# Shaping an antibody interface on the toxin RelE

The target is the addiction module toxin RelE from an Anaerolineae bacterium: MSYKVVLASSFKKCVKRLKKRYPRVNKDVTEVVHELVIDPTIGAVIPGGEGTRKIRVRNSDAGKGKRGGYRLIYFVSEGREPLIYLLLLYSKADQSDVTQQELSALLAEISGDLEA

The starting binder is an antibody Fv: VH: EVQLQQPGPVLVKPGASVRMSCKASGYTFTEHNINWVKQSHGKSLEWIGIIYTKKGKAKYNQKFKGKATLTVDTSSSTAYMELNSLTSEDSAVYYCTRNKRFASSQIILDYWGQGTSVTVSS VL: DVVLTQTPLSLPVNIGDQASISCKSTKSKLKSPSQNQIDWYLQKPGQSPQLLIYLDLFDHSGVPDRFSGSGSGTDFTLKISRVEAEDLGVYYCFQDPPNATFGSGTKLEIK

Modelled complex:
């Protein structure tokens, strides 16, 4: 199965903000996105997240001290065109988890795409 | 090291056909699709089409349907483009370029050949 | 048809300047604005194009940190924080299929 990667607006905003603190965030995310294209099921399903998944992303700028890295939130659409939506990226130093309200808002952002 | 080797300049007559090669090395040929791009002198780039190297199927920019034919020979890791019924408007540099391994429907051109200059002249 | 309009067409700079290049697309007849994604290429004098940025913001391997992509919808920007001599050439944006079209180009050149 060949998947197309689509970046949600919320994800782009997160990357822009994180890049100010972590210059290598794009490179760190790219490594994980490559793995997702091969097997989009490697991230954990988020309970109550309506199919959203999360996966750990290493933060190469954070040094060797444990800061938990990043979390990438994504959604896999199996419709007519297989898609991987990158929804959210956050540093574990800034945010410990995502709420169901946040997940619903992220899914609402792409809901027009999903109905097509 | 990823390389896409293309032949040097060719001079052809109007109405003729030309077939140019793109020999790939430094990676597994069938894991990446090959695209072709036209650059006319002093002008922007035009995407011609993509050949899906594993299955040998091509998709074309509508502008180039009937003009260009894309094929592959996986045993020699070589992609080919044939242009038919040449006119002066076909005089350009033609690049082959490798598709990044994301998805078959995404065109991200990560390595380029040096280009083949085609001149159509009487 | 989708048209990618780049501005400026020519951008004279001094070494060390910041440079900013815009790529704007006409609205597509296609399904979703979130699928309008831009790649950036540089063609140095006498060379083939080379990939710089893909999917709006991802850096291709070996691309210096001074290059950054941003934007969404129909408006995209490539920034160079400190121009070096090796950055000179023509910059093209490219929109992914089904549009599969290159921008008009922006020439970065020395004043």
């Amino acid at each position: 199965m060949s998947y197309k990667v689509v970046l949600a607006s919320s994800f782009k905003k997160c990357v822009k903000r994180l890049k100010k603190r972590y210059p290598r965030v794009n490179k760190d995310v790219t490594e994980v996105v490559h793995e997702l294209v091969i097997d989009p099921t490697i991230g954990a399903v988020i309970p109550g997240g309506e199919g959203t998944r999360k996966i750990r992303v290493r933060n190469s700028d954070a040094g060797k001290g444990k800061r938990g890295g990043y979390r990438l939130i994504y959604f896999v659409s199996e419709g007519r065109e297989p898609l991987i939506y990158l929804l959210l990226l956050y540093s574990k130093a800034d945010q410990s988890d995502v709420t169901q309200q946040e997940l619903s808002a992220l899914l609402a952002e792409i809901s027009g795409d999903l109905e097509a | 090291e990823v390389q896409l080797q293309q032949p040097g300049p060719v001079l052809v007559k109007p109405g003729a056909s030309v077939r140019m090669s793109c020999k790939a090395s430094g990676y597994t040929f069938t894991e990446h699709n090959i695209n072709w791009v036209k650059q006319s002198h002093g002008k922007s780039l035009e995407w011609i089409g993509i050949i899906y190297t594993k299955k040998g199927k091509a998709k074309y920019n509508q502008k180039f349907k009937g003009k260009a034919t894309l094929t592959v020979d996986t045993s020699s890791s070589t992609a080919y483009m044939e242009l038919n019924s040449l006119t002066s408007e076909d005089s350009a540099v033609y690049y082959c370029t490798r598709n990044k391994r994301f998805a078959s429907s995404q065109i991200i051109l990560d390595y380029w050949g040096q280009g083949t200059s085609v001149t159509v002249s009487s | 048809d989708v048209v990618l309009t780049q501005t400026p067409l020519s951008l004279p700079v001094n070494i060390g300047d910041q440079a900013s290049i815009s790529c704007k697309s006409t609205k597509s007849k296609l399904k979703s604005p979130s699928q309008n994604q831009i790649d950036w290429y540089l063609q140095k004098p006498g060379q083939s194009p080379q990939l710089l940025i893909y999917l709006d913001l991802f850096d291709h391997s070996g691309v210096p940190d001074r290059f950054s992509g941003s934007g969404s919808g129909t408006d995209f920007t490539l920034k160079i924080s400190r121009v070096e001599a090796e950055d000179l050439g023509v910059y093209y944006c490219f929109q992914d299929p089904p549009n599969a079209t290159f921008g008009s180009g922006t020439k970065l050149e020395i004043k």

The site combines the target's strand around K4, V5 and L7 with helices carrying F11, K12, V29, V37 and D113. Binder residues are marked HC (heavy chain) or LC (light chain) and numbered sequentially along each chain; unmarked residues are the target's. Every structure and effect here is predicted, with no binding measurements behind it. Each step modifies the best design so far, the incumbent.

## HC F102Y, HC Q106N, LC L57I

What do three conservative swaps achieve? In CDR-H3, HC F102 rests on V5, V33 and V37, while HC Q106 touches K4 and hydrogen-bonds to the V5 backbone. In CDR-L2, LC L57 contacts L7, K12, V15 and N26.

The modelled interface improves, and all three are kept. HC Y102 moves to H34 and I38, HC N106 adds packing on V5, and LC I57 keeps all but the N26 contact. HC S105 gains hydrogen bonds along S2 to K4, suggesting that CDR-H3 fits the strand better.

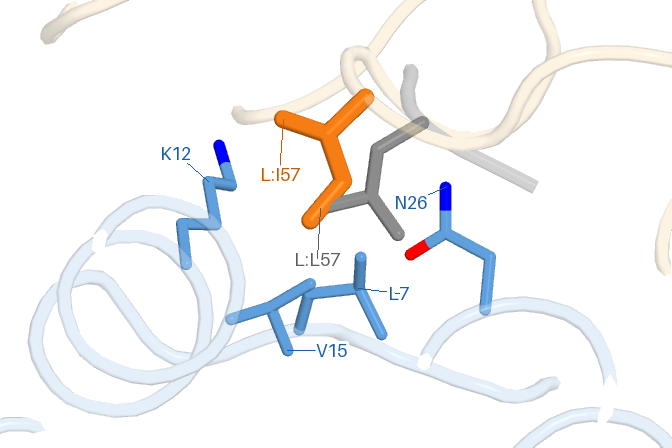
LC L57I near L7, K12, V15 and N26, with the old side chain gray, the new one orange and target residues blue. Each close-up shows one of several predicted models, with close polar atoms joined by dashes; the discussion ignores those that don't recur across predictions.

## HC S104T, LC S32E, LC D96S

What if three polar residues change? HC S104 bonds to the Y3 backbone and touches V37, LC S32 has no lasting contact, and LC D96 grazes K4.

Here the modelled interface deteriorates. HC T104 keeps the bond but leaves V37, LC E32 reaches A116, and LC S96 contacts nothing. Lost packing on V37, V5 and V6 may outweigh gains elsewhere.

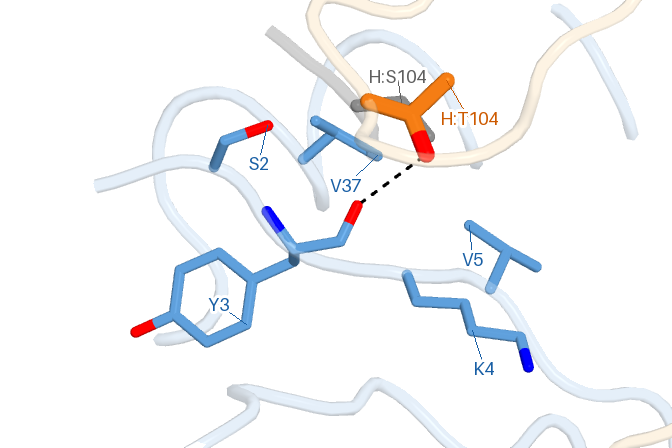
HC S104T beside Y3, K4 and V37.

## LC K31R, LC F58N

How does a small amide fare in place of a ring? LC F58 lies against L7, F11, N26 and V29, while LC K31 only brushes G112 and A116.

The modelled interface deteriorates sharply. LC N58 just skims N26, and LC R31 finds no partner. The likelier cause is that asparagine cannot cover this largely hydrophobic patch.

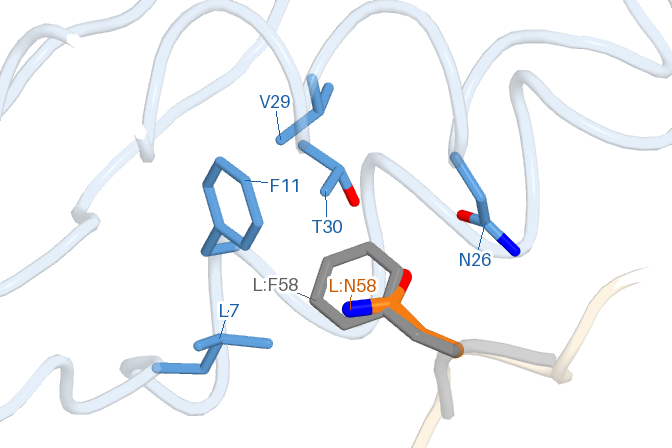
LC F58N facing L7, F11, N26 and V29.

## HC Y52N, LC I57V, LC F58Y

What about subtler changes at that patch, alongside a CDR-H2 swap? LC I57 covers L7, K12 and V15 next to LC F58, and HC Y52 has no steady contact.

A large deterioration of the modelled interface follows. LC V57 retains only K12, LC Y58 loses F11 and V29, and HC N52 stays unengaged. Shortening one side chain and adding a hydroxyl to its neighbour probably spoils a close nonpolar fit.

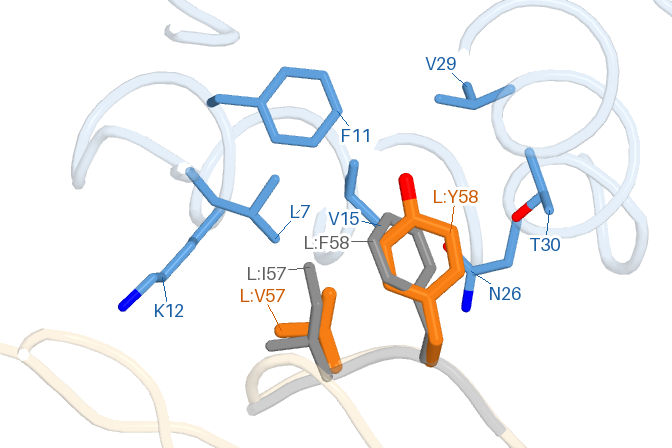
LC F58Y and LC I57V near L7, F11, K12, V15 and V29.

## HC A103L, HC S105G

What happens when one CDR-H3 residue grows and another shrinks? HC A103 lightly touches the target's N-terminus and V37, and HC S105 hydrogen-bonds to S2, Y3 and K4.

This pair improves the modelled interface and joins the incumbent. HC L103 settles on V5, while HC G105 gives up serine's bonds. Burying leucine may repay that loss, and glycine may ease the loop's shape.

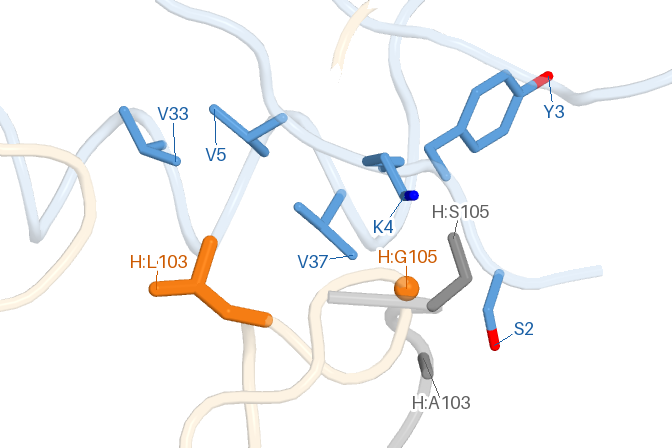
HC A103L and HC S105G near S2, Y3, K4 and V5, with the old binder laid onto the new pose.

## HC S104Q, LC S32Y, LC S34R

How do larger residues do in place of three serines? HC S104 now bonds to S2. In CDR-L1, LC S32 grazes D113 and LC S34 bonds to K4.

Again the modelled interface improves, so the swaps carry forward. LC Y32 and LC R34 both press on D113, and the arginine bonds to the E109 backbone. LC Q35 gains V6, Y85 and D113, whereas HC Q104 hardly reaches S2. The benefit plausibly comes from CDR-L1 engaging the acidic C-terminal helix.

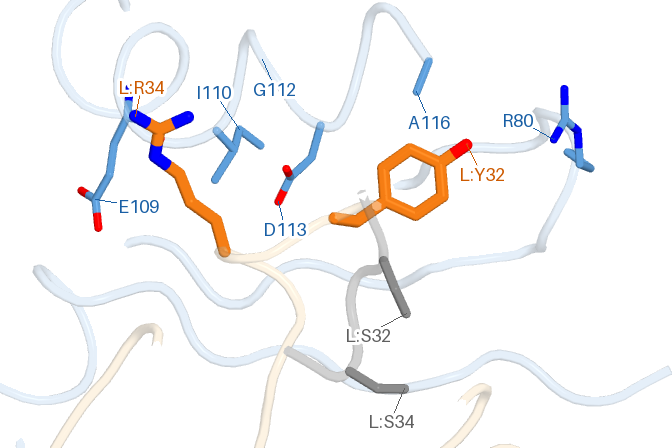
LC S34R and LC S32Y near E109 and D113, with the old binder laid onto the new pose.

## HC F102-site swap Y102W, LC Y54F, LC F58V

What comes of reshuffling the aromatics? HC Y102 sits on H34 and I38, framework residue LC Y54 skims T30, and LC F58 spans L7, F11, N26, V29 and T30.

The modelled interface deteriorates markedly. HC W102 shifts to T30, V33 and H34, LC F54 has no steady partner, and LC V58 holds only N26. Valine seems too short for the patch, though the other swaps may share the blame.

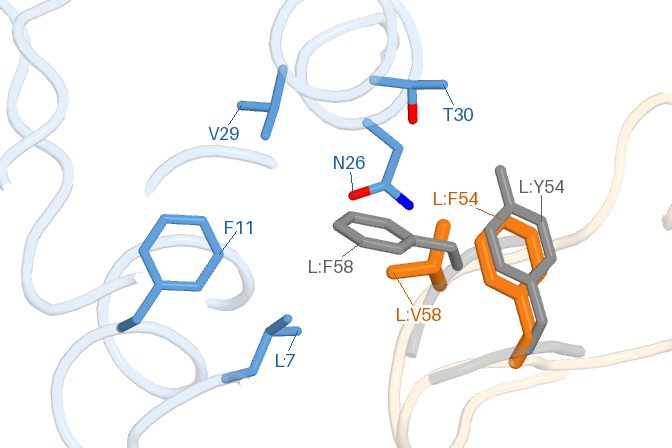
LC F58V and LC Y54F near L7, F11, V29 and T30.

## HC L103I, LC Y32I, LC Y54H

What do two isoleucines and a histidine bring? HC L103 touches V5, LC Y32 leans on D113, and LC Y54 brushes T30.

They bring a steep deterioration in the modelled interface, and the pose shifts. HC I103 adds V33, but LC I32 scarcely meets D113 and LC H54 makes no contact. CDR-L1 loses hydrogen bonds to E109, Y85 and D113, which may explain the cost without identifying the responsible swap.

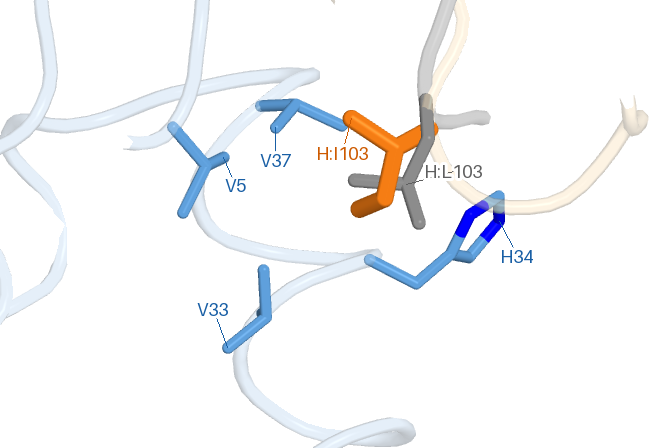
HC L103I beside V5, V33, H34 and V37.

## HC G105V, LC L55T, LC P97L

How does the target's strand respond to new neighbours? HC G105 grazes S2 to K4, LC L55 covers V5 and L7, and the backbone of LC P97 bonds to K4.

The modelled interface deteriorates greatly, again with a shifted pose. HC V105 meets Y3 and K4, and LC L97 meets K4, but LC T55 loses V5 and LC Q35 loses V6, Y85 and D113. Added bulk may displace the binder, while threonine offers less nonpolar surface.

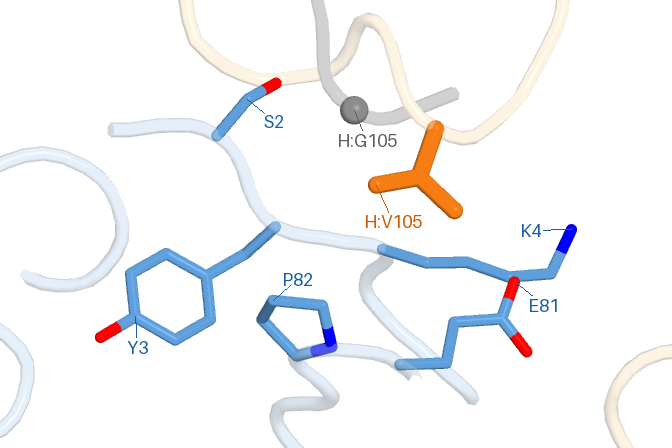
HC G105V against S2, Y3 and K4.

## LC Y32N, LC D59S

How much do a ring and a charge matter? LC Y32 rests on D113, and LC D59 forms a salt bridge with K19.

The modelled interface is essentially unchanged, and the incumbent stays. LC N32 only brushes A116, and the salt bridge disappears. Both old contacts appear dispensable, perhaps because they are exposed to water.

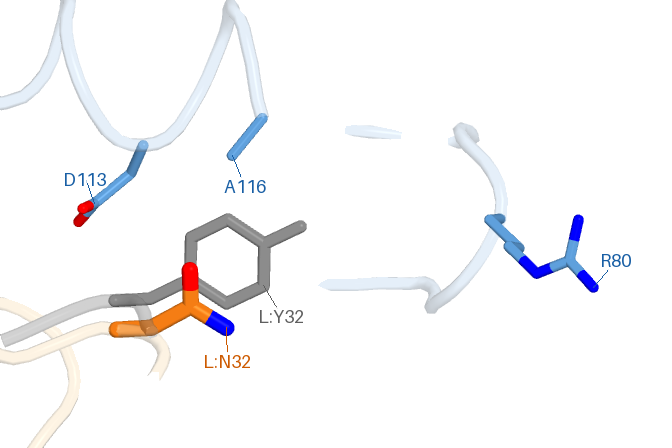
LC Y32N near R80, D113 and A116.

## LC Q35Y, LC P97G, LC A100P

What follows from changing CDR-L1 and CDR-L3 together? LC Q35 contacts V6, Y85 and D113, LC P97 bonds to K4 through its backbone, and LC A100 has no steady contact.

The modelled interface improves, giving a new incumbent. LC Y35 merely grazes K4, and neither LC G97 nor LC P100 engages the target. However, LC R34 trades its E109 bond for a salt bridge with E81, and LC P33 gains D113. Altered loop shape may be responsible, since the swapped residues' own contacts do not explain the gain.

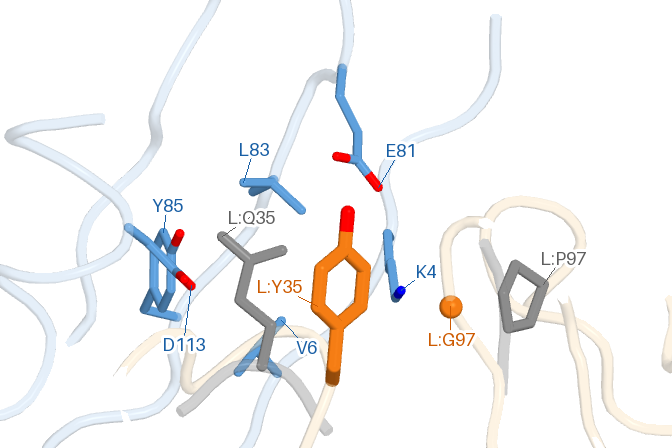
LC Q35Y and LC P97G near K4, V6, E81, Y85 and D113.

## LC R34E, LC Y54F

What does a charge reversal do, paired with removing a hydroxyl? LC R34 forms salt bridges with E81 and D113, lies on L83 and bonds to K4 through its backbone. LC Y54 skims T30.

With these swaps the modelled interface deteriorates. LC E34 touches K4 but sits near the like-charged E81, while LC F54 still skims T30. Replacing attraction with repulsion is the probable cause.

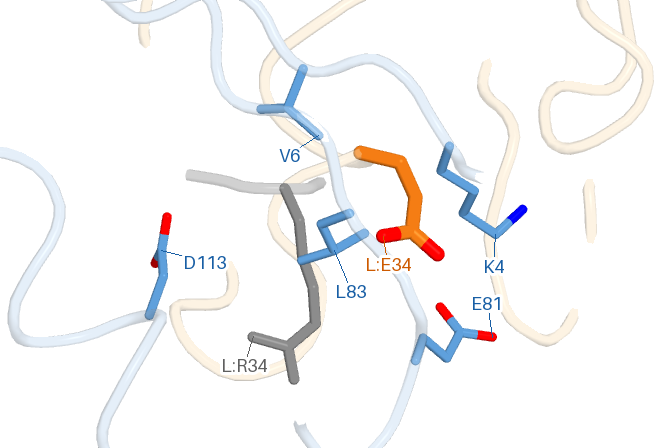
LC R34E among K4, E81, L83 and D113.

## HC N106L, LC P33I, LC F58L

How do aliphatic side chains serve at three contact points? HC N106 touches K4 and bonds to the V5 backbone, LC P33 meets I110 and D113, and LC F58 covers L7, F11, N26 and V29.

The modelled interface deteriorates heavily. LC I33 adds V6, but HC L106 lacks the polar side chain for the V5 bond, and LC L58 slides to V29, T30 and V33. Losing that bond and the cover over L7 and F11 probably outweighs the new packing.

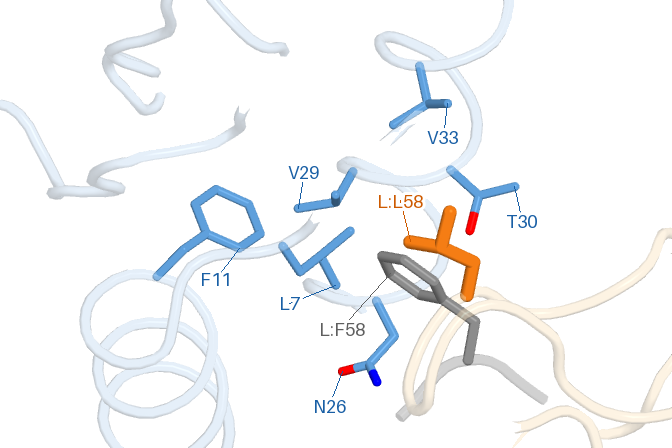
LC F58L near L7, F11, V29, T30 and V33.

## HC G105R, LC L55I, LC I57L

What if glycine becomes arginine while leucine and isoleucine trade places? HC G105 lies lightly along S2 to K4, LC L55 covers V5 and L7, and LC I57 contacts L7, K12, V15 and N26.

The modelled interface deteriorates severely, and no reliable pose emerges from which to read contacts. Leucine was tolerated at LC 57 in the starting design, so crowding by HC R105 or branching at LC I55 is more suspect.

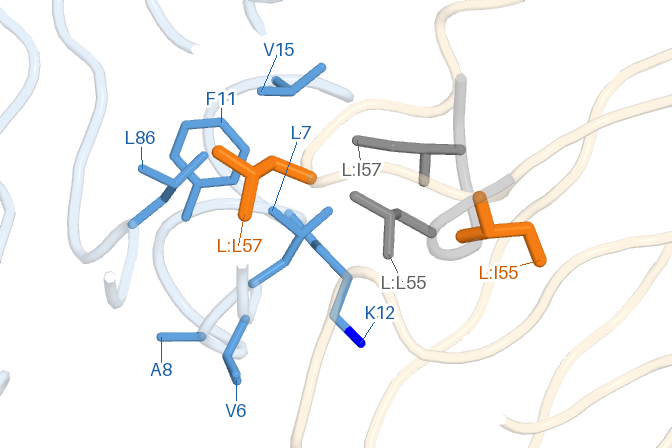
LC I57L and LC L55I near L7, F11, K12 and V15, with the variant laid onto the earlier design's pose.

## What this target wants

The best design is the incumbent formed by LC Q35Y, P97G and A100P: VH: EVQLQQPGPVLVKPGASVRMSCKASGYTFTEHNINWVKQSHGKSLEWIGIIYTKKGKAKYNQKFKGKATLTVDTSSSTAYMELNSLTSEDSAVYYCTRNKRYLQGNIILDYWGQGTSVTVSS VL: DVVLTQTPLSLPVNIGDQASISCKSTKSKLKYPRYNQIDWYLQKPGQSPQLLIYLDIFDHSGVPDRFSGSGSGTDFTLKISRVEAEDLGVYYCFQDGPNPTFGSGTKLEIK

It also carries HC F102Y, A103L, S104Q, S105G and Q106N, plus LC S32Y, S34R and L57I. Its modelled interface is confidently placed and greatly improved over the start.

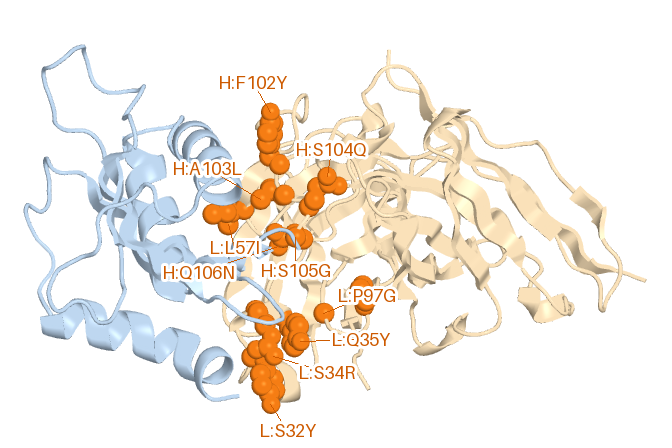
The whole final complex, with the target pale blue, the binder pale orange and side chains that differ from the start as orange spheres.

Because the swaps came in groups, individual preferences are inferences. The predictions favor a nonpolar CDR-L2, with LC L55, I57 and F58 covering V5, L7, F11, V15 and V29. Every variant lacking that phenylalanine does much worse.

Along the target's strand, they favor amides at HC 106 and LC 37 that bond to the backbone, leucine at HC 103 against V5, and little bulk at HC 105. Around this core, HC Y102 covers H34 and I38, LC P33 meets I110, LC D56 pairs with K12, and a positive LC R34 reaches E81 and D113.

The predictions argue against an acid at LC 34, large side chains at HC 105, and smaller or more polar residues over the hydrophobic patch.